Researcher: The target is 5-hydroxyisourate hydrolase.

Target sequence: MPVAGGRITTHVLDTSKGVPAAGVRIELFILHRDGEKENKMKVAESLTNADGRLDAPLLEGGKLEQAVYELQFNVEGYYAQRPFEELGQVLWTVVPIRFAVSDDASHYHIPLLIAPGGYSTYRGS

Starting binder sequence: HIDVIRVRPADGRADVEIEIFYNPGEGTATLELYKRIDGEWRLVLVIVLHAISRRNAIKVARLILEDFIDGPAEIRVEDLR

Modeller: Every gain, loss and neutral result here, like every structure, is computed rather than measured.

Researcher: What does Gly12→Pro + Glu17→Arg + Ile69→Leu + Asp70→Gly do to the binder?

Modeller: It is predicted to be tolerated, with no real change, so the starting design stays. None of the original residues has a lasting contact with the target, and afterwards only Gly70 grazes target Ser125. That probably explains why they matter so little.

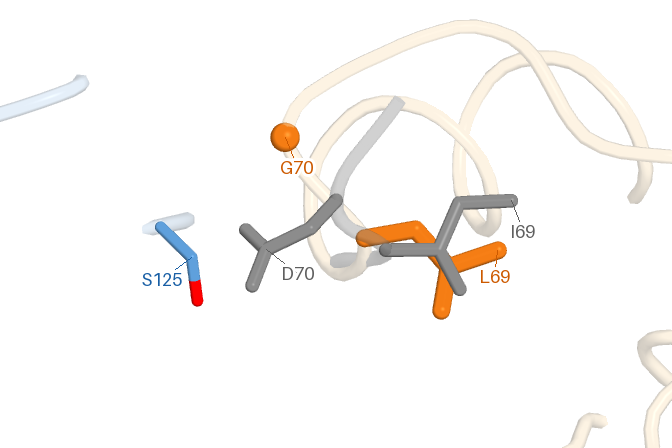
Asp70→Gly and Ile69→Leu near target Ser125, with the old binder overlaid on the new pose, old side chains gray, new ones orange and target residues blue. The close-ups each come from a single predicted structure, whose polar contacts are dashed; the description keeps to bonds found in a majority of the models.

Researcher: What about Ile64→Leu?

Modeller: Predicted affinity decreases. Ile64, on the binder's helix, rests against target Leu113, whereas leucine meets target Tyr122 instead. The two side chains are equally large and both hydrophobic, so shape appears to matter here. Isoleucine stays.

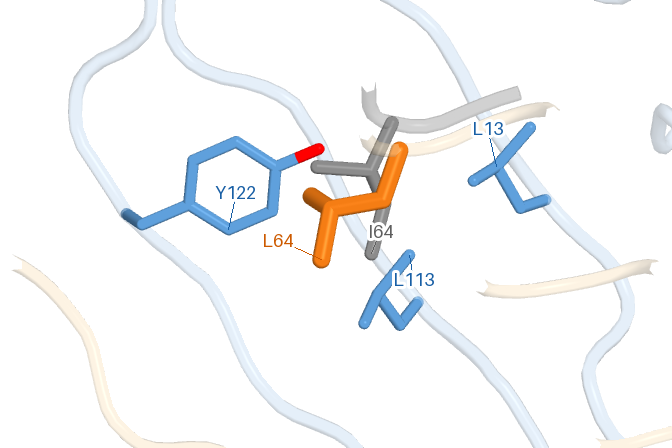
Ile64→Leu with target Leu13, Leu113 and Tyr122.

Researcher: And Arg81→Gln?

Modeller: It scores level with the starting design and is not kept. This removes a positive charge at the binder's C-terminus, where neither side chain engages the target.

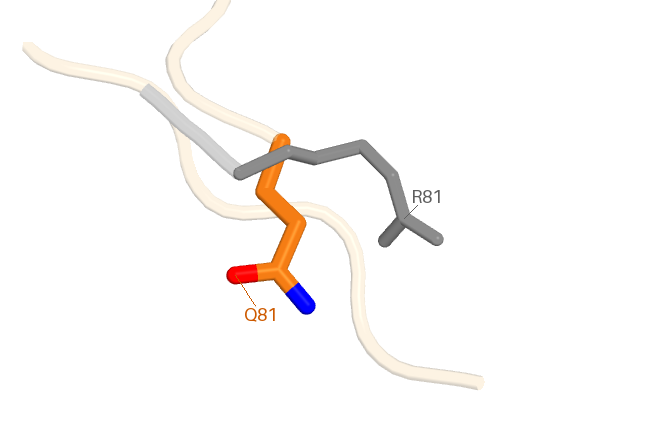
Arg81→Gln, with no target residue close enough to draw.

Researcher: How does Phe68→Ile fare?

Modeller: The variant is predicted to bind more weakly. From the helix, the phenylalanine ring lies against target Tyr122 and Gly124. Isoleucine gives up those contacts and only brushes target Ser125, suggesting that it lacks the reach and flat face to cover this loop.

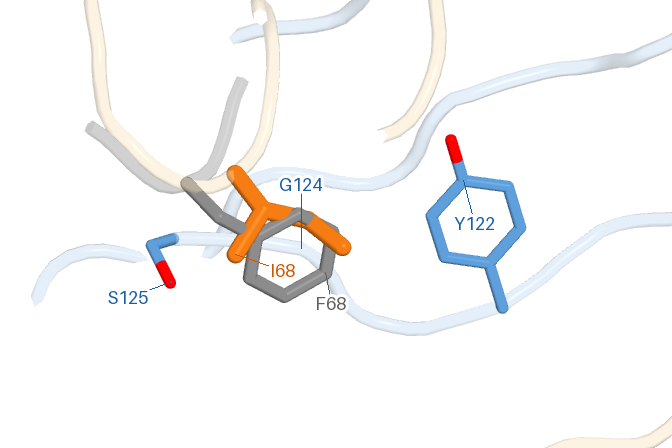
Phe68→Ile with target Tyr122, Gly124 and Ser125.

Researcher: The next step is Asp11→Pro + Asp15→Gln + Lys35→Arg + Asp67→Asn.

Modeller: Its predicted effect is negative. Binder loop positions 11 and 15 make no stable contact, and strand position 35 loses a glancing touch with target Ser125. On the helix, Asp67 hydrogen-bonds to target His11 and His109 and forms a salt bridge with target Arg53. Asparagine keeps the histidine bonds and gains hydrogen bonds to target Arg53, Tyr122 and, backbone to backbone, Ser125, but it has no charge. Losing the salt bridge may outweigh those gains, though this step does not isolate it.

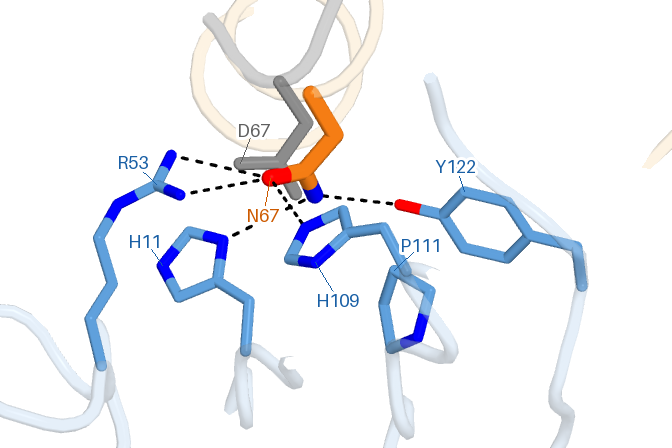
Asp67→Asn among target His11, Arg53, His109, Pro111 and Tyr122.

Researcher: What happens with Val60→Phe?

Modeller: It scores far below the starting design. Val60, on the helix, sits against target Thr15. The ring also reaches target Leu13, Asp14 and Gly18, but binder Asn56 loses its hold on target Ser16 and Lys17, and binder Ile47 leaves target Tyr122. The extra bulk seems to shift the binder at its neighbours' expense.

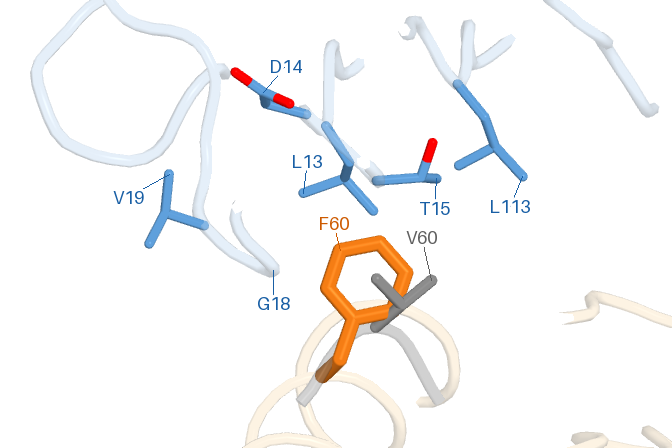
Val60→Phe with target Leu13, Asp14, Thr15 and Gly18.

Researcher: And Ile69→Asp?

Modeller: Predicted affinity increases, making this the best design so far. Neither residue at this loop position holds a contact with the target, but binder Ile64 and Asp67 both gain packing against target Tyr122. Swapping a hydrophobic side chain for a charged one may help the adjoining helix settle, an indirect effect. The mutation is carried forward.

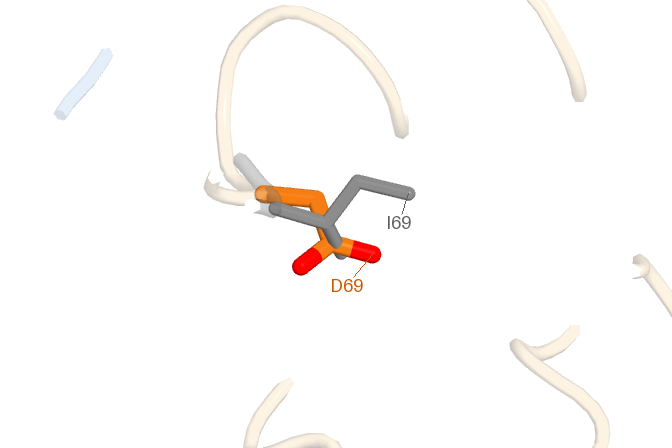
Ile69→Asp, with no target residue within drawing range.

Researcher: What does Glu66→Lys do on that background?

Modeller: It is predicted to be damaging. Glu66, on the helix, forms a salt bridge with target Arg53. Lysine only skims that arginine, and binder Asp67 loses its packing against target Tyr122. Replacing an attraction with like charges is the probable cost, so glutamate stays.

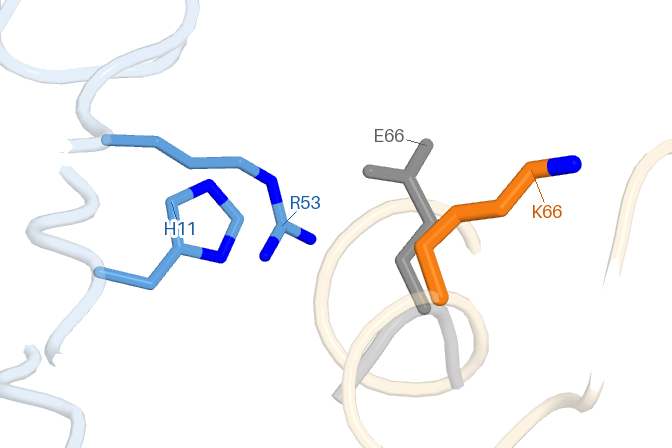
Glu66→Lys with target His11 and Arg53.

Researcher: How about Ile47→Met + Asn56→Ala + Val60→Gly + Leu63→Arg?

Modeller: Predicted affinity decreases sharply. Beforehand, binder strand residue Ile47 contacts target Leu113 and Tyr122. On the helix, Asn56 bonds to the backbone of target Ser16, Val60 meets target Thr15, and Leu63 covers target Leu13, Val19 and Pro20. The variant cannot be placed reliably, so its contacts are unknown. Trimming side chains while putting a charge on a hydrophobic patch plausibly undoes the fit, but no single mutation can be blamed.

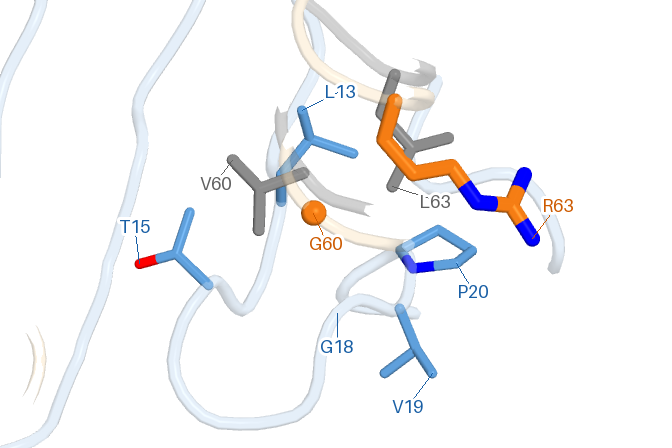
Leu63→Arg and Val60→Gly with target Leu13, Thr15, Gly18, Val19 and Pro20.

Researcher: What comes of Glu32→Arg + Asp38→Asn + Ser53→Thr + Ala61→Ser?

Modeller: This variant is predicted to bind more tightly and becomes the best design so far, with all four mutations joining Asp69. Binder position 32 is on a strand, 38 and 53 are in loops, and 61 is on the helix. None engages the target consistently before or after, so the contacts do not explain the gain.

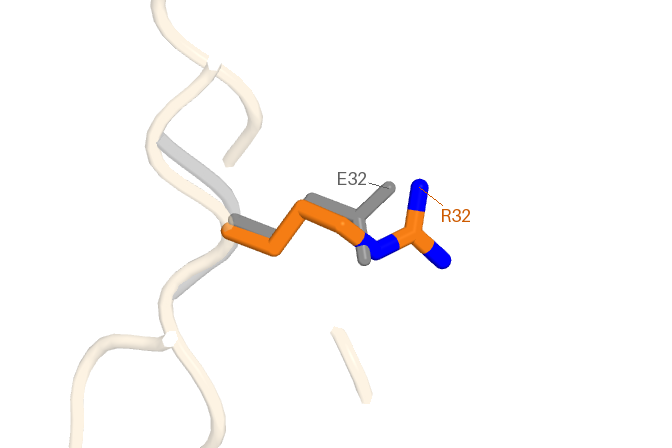
Glu32→Arg, with no target residue near enough to show.

Researcher: And Lys35→Asn + Leu45→Phe + Leu49→Phe + Asp67→Asn?

Modeller: The predicted effect is strongly negative. On the binder's sheet, Phe45 still meets target Tyr122, Phe49 reaches target Leu113 as well as Thr15, and Asn35 loses the faint touch with target Ser125. Binder Ile64, however, comes off Leu113. Asn67 keeps only hydrogen bonds to target His11 and Arg53, losing the salt bridge and the contacts with target His109, Pro111, Tyr122 and Ser125. Both steps containing Asp67→Asn fare badly, which casts suspicion on it, although crowding by the rings could contribute.

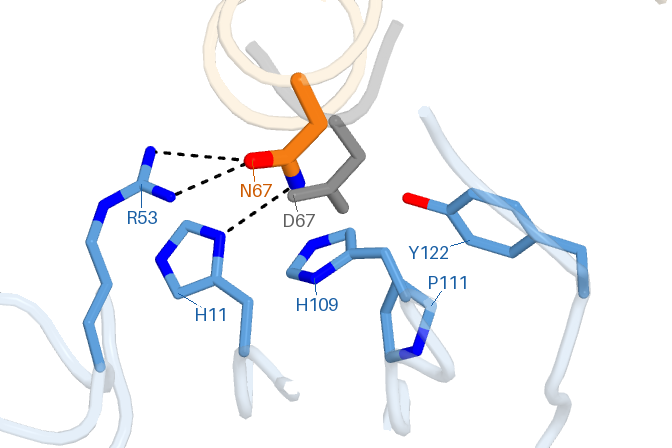
Asp67→Asn with target His11, Arg53, His109, Pro111 and Tyr122.

Researcher: What about Lys35→Pro alone?

Modeller: It scores far below the best design so far. Lysine merely grazes target Ser125, yet with proline, binder Ile47, Ile52 and Asn56 lose contacts with target Tyr122, Thr15 and Ser16 respectively. New backbone hydrogen bonds involving binder Glu66 and Asp69 do not compensate. Proline lacks a backbone NH and suits strands poorly, so it probably distorts the sheet.

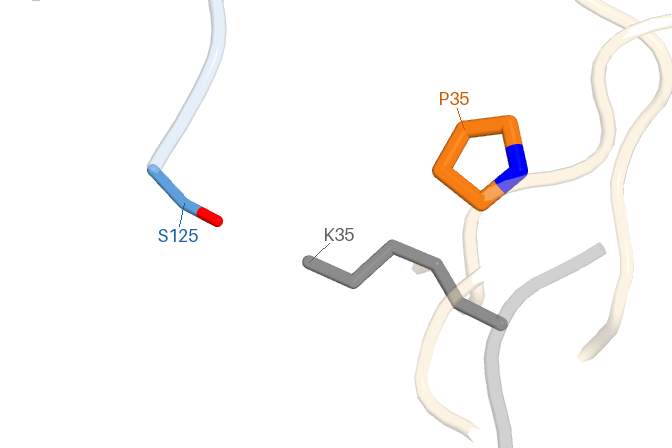
Lys35→Pro near target Ser125.

Researcher: And Lys35→Arg alone?

Modeller: Predicted affinity is essentially unchanged, so lysine stays. Arginine preserves the charge and hydrogen-bonds to target Ser125, apparently to little benefit. This suggests it was not the problem in the earlier combination, though the background differs.

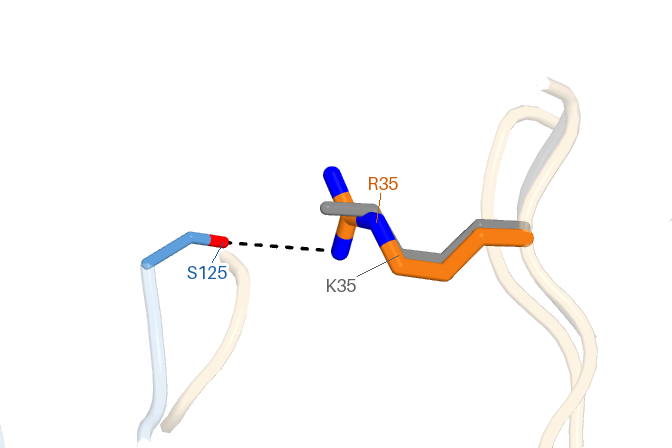
Lys35→Arg near target Ser125.

Researcher: How does Leu45→Tyr + Ile52→Thr + Asn56→Trp + Phe68→Tyr do?

Modeller: It is predicted to be very damaging. Binder Tyr45 and Tyr68 stay against target Tyr122 and add hydrogen bonds to the backbones of target Thr121 and Arg123 respectively. However, loop residue Thr52 scarcely reaches target Thr15, where isoleucine fitted, and Trp56 lies against target Ser16 without asparagine's hydrogen bond. Binder Asp67 also loses packing with Tyr122. These losses may outweigh the new bonds, but their shares cannot be separated.

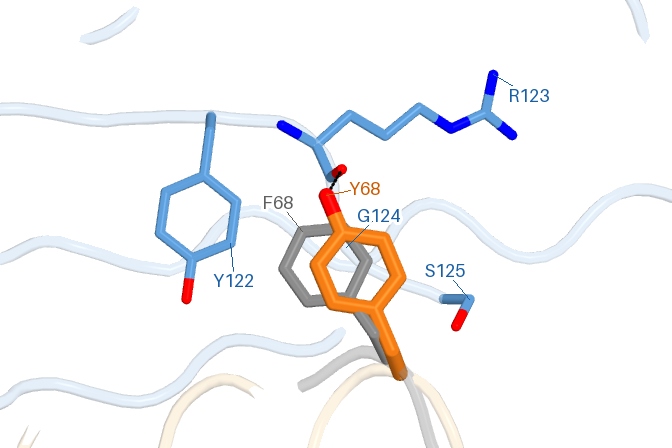
Phe68→Tyr with target Tyr122, Arg123, Gly124 and Ser125.

Researcher: What does Gly27→Glu do?

Modeller: Its predicted effect is neutral, and it is not carried forward. This binder strand position has no persistent contact with the target as either residue, so the added charge presumably finds no partner there.

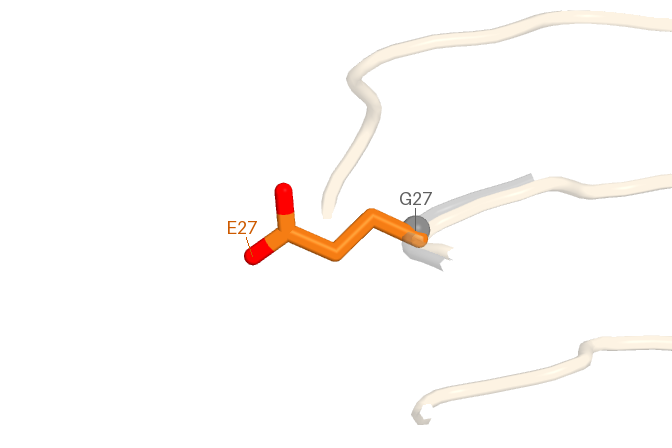
Gly27→Glu, with no target residue close enough to appear.

Researcher: And Asn56→Gln + Lys59→Ser + Ile64→Val + Asp69→Thr?

Modeller: The variant is predicted to bind more weakly. Gln56 keeps the bond to target Ser16 but leaves target Gly18, which Ser59 still touches as lysine did. Val64 retains target Leu113 and Tyr122. Thr69 loses a slight contact with target Ser125, and binder Ile52 comes off target Thr15. Looser packing may add to the removal of the helpful Asp69, though neither is isolated.

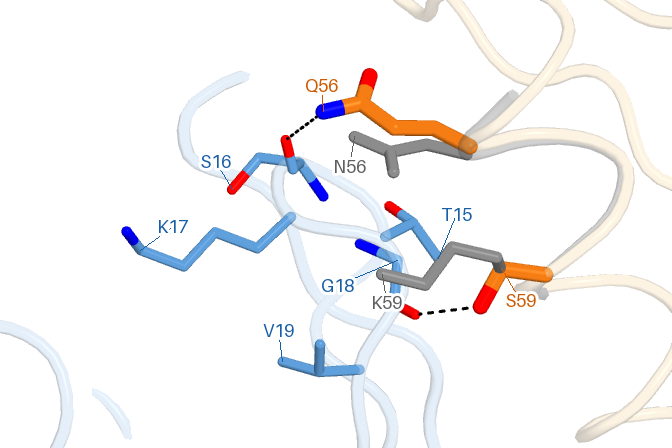
Asn56→Gln and Lys59→Ser with target Thr15, Ser16, Lys17, Gly18 and Val19.

Researcher: What about Leu49→Trp + Lys59→Tyr + Leu63→Gly + Phe68→Arg?

Modeller: Predicted affinity decreases greatly, and no dependable binding arrangement emerges. Originally, binder Leu49 and Lys59 meet target Thr15 and Gly18, Leu63 covers the hydrophobic patch around target Leu13, and Phe68 lies along target Tyr122 to Gly124. Glycine and arginine would remove much of that nonpolar packing. Both variants that cannot be placed replace Leu63, which hints at its importance without proving it.

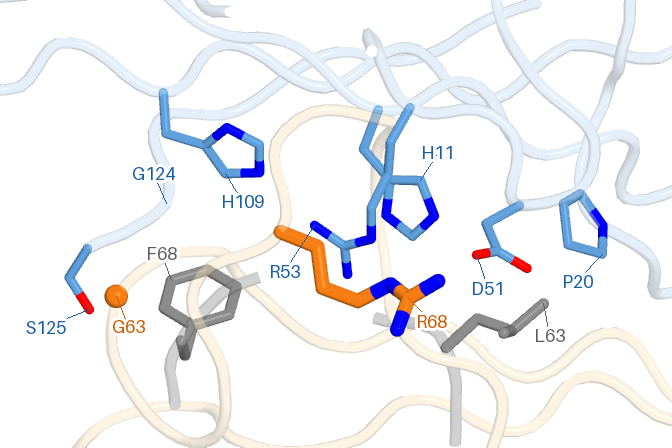
Leu63→Gly and Phe68→Arg, with the variant overlaid on the earlier design's pose, near target His11, Pro20, Arg53, His109, Gly124 and Ser125.

Researcher: Which design is best overall?

Modeller: The one carrying Glu32→Arg + Asp38→Asn + Ser53→Thr + Ala61→Ser + Ile69→Asp. It scores far above the start, and its interface is predicted with confidence.

Final binder sequence: HIDVIRVRPADGRADVEIEIFYNPGEGTATLRLYKRINGEWRLVLVIVLHAITRRNAIKVSRLILEDFDDGPAEIRVEDLR

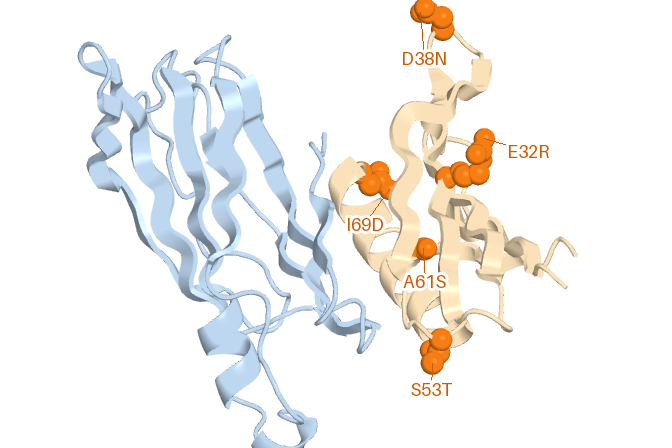
The whole final complex, with the target pale blue, the binder pale orange and side chains that differ from the start as orange spheres.

Researcher: So what does this target want from a binder?

Modeller: The predictions favor a closely fitted hydrophobic face with polar anchors. On the binder's sheet, Leu45 and Ile47 cover target Tyr122, with Ile47 also reaching Leu113, while Leu49 and loop residue Ile52 meet target Thr15. The helix supplies a compact Val60, Leu63 for target Leu13, Val19 and Pro20, Ile64 for target Leu113 and Tyr122, and an aromatic Phe68 for the target's C-terminal loop.

At one end of the helix, Asn56 bonds to the backbone of target Ser16, with Lys59 against target Gly18. At the other, acidic Glu66 and Asp67 pair with target Arg53, and Asp67 also bonds to target His11, His109 and Tyr122. Single mutations support the choices at binder positions 60, 64, 66 and 68; the others rest on contacts and combined steps.

The predictions disfavor a bulky ring at binder position 60, leucine at 64, a positive charge at 66, loss of the ring at 68, proline at 35 and, less certainly, a neutral residue at 67. They favor keeping the contact residues intact and exploring the positions around them, where both gains arise.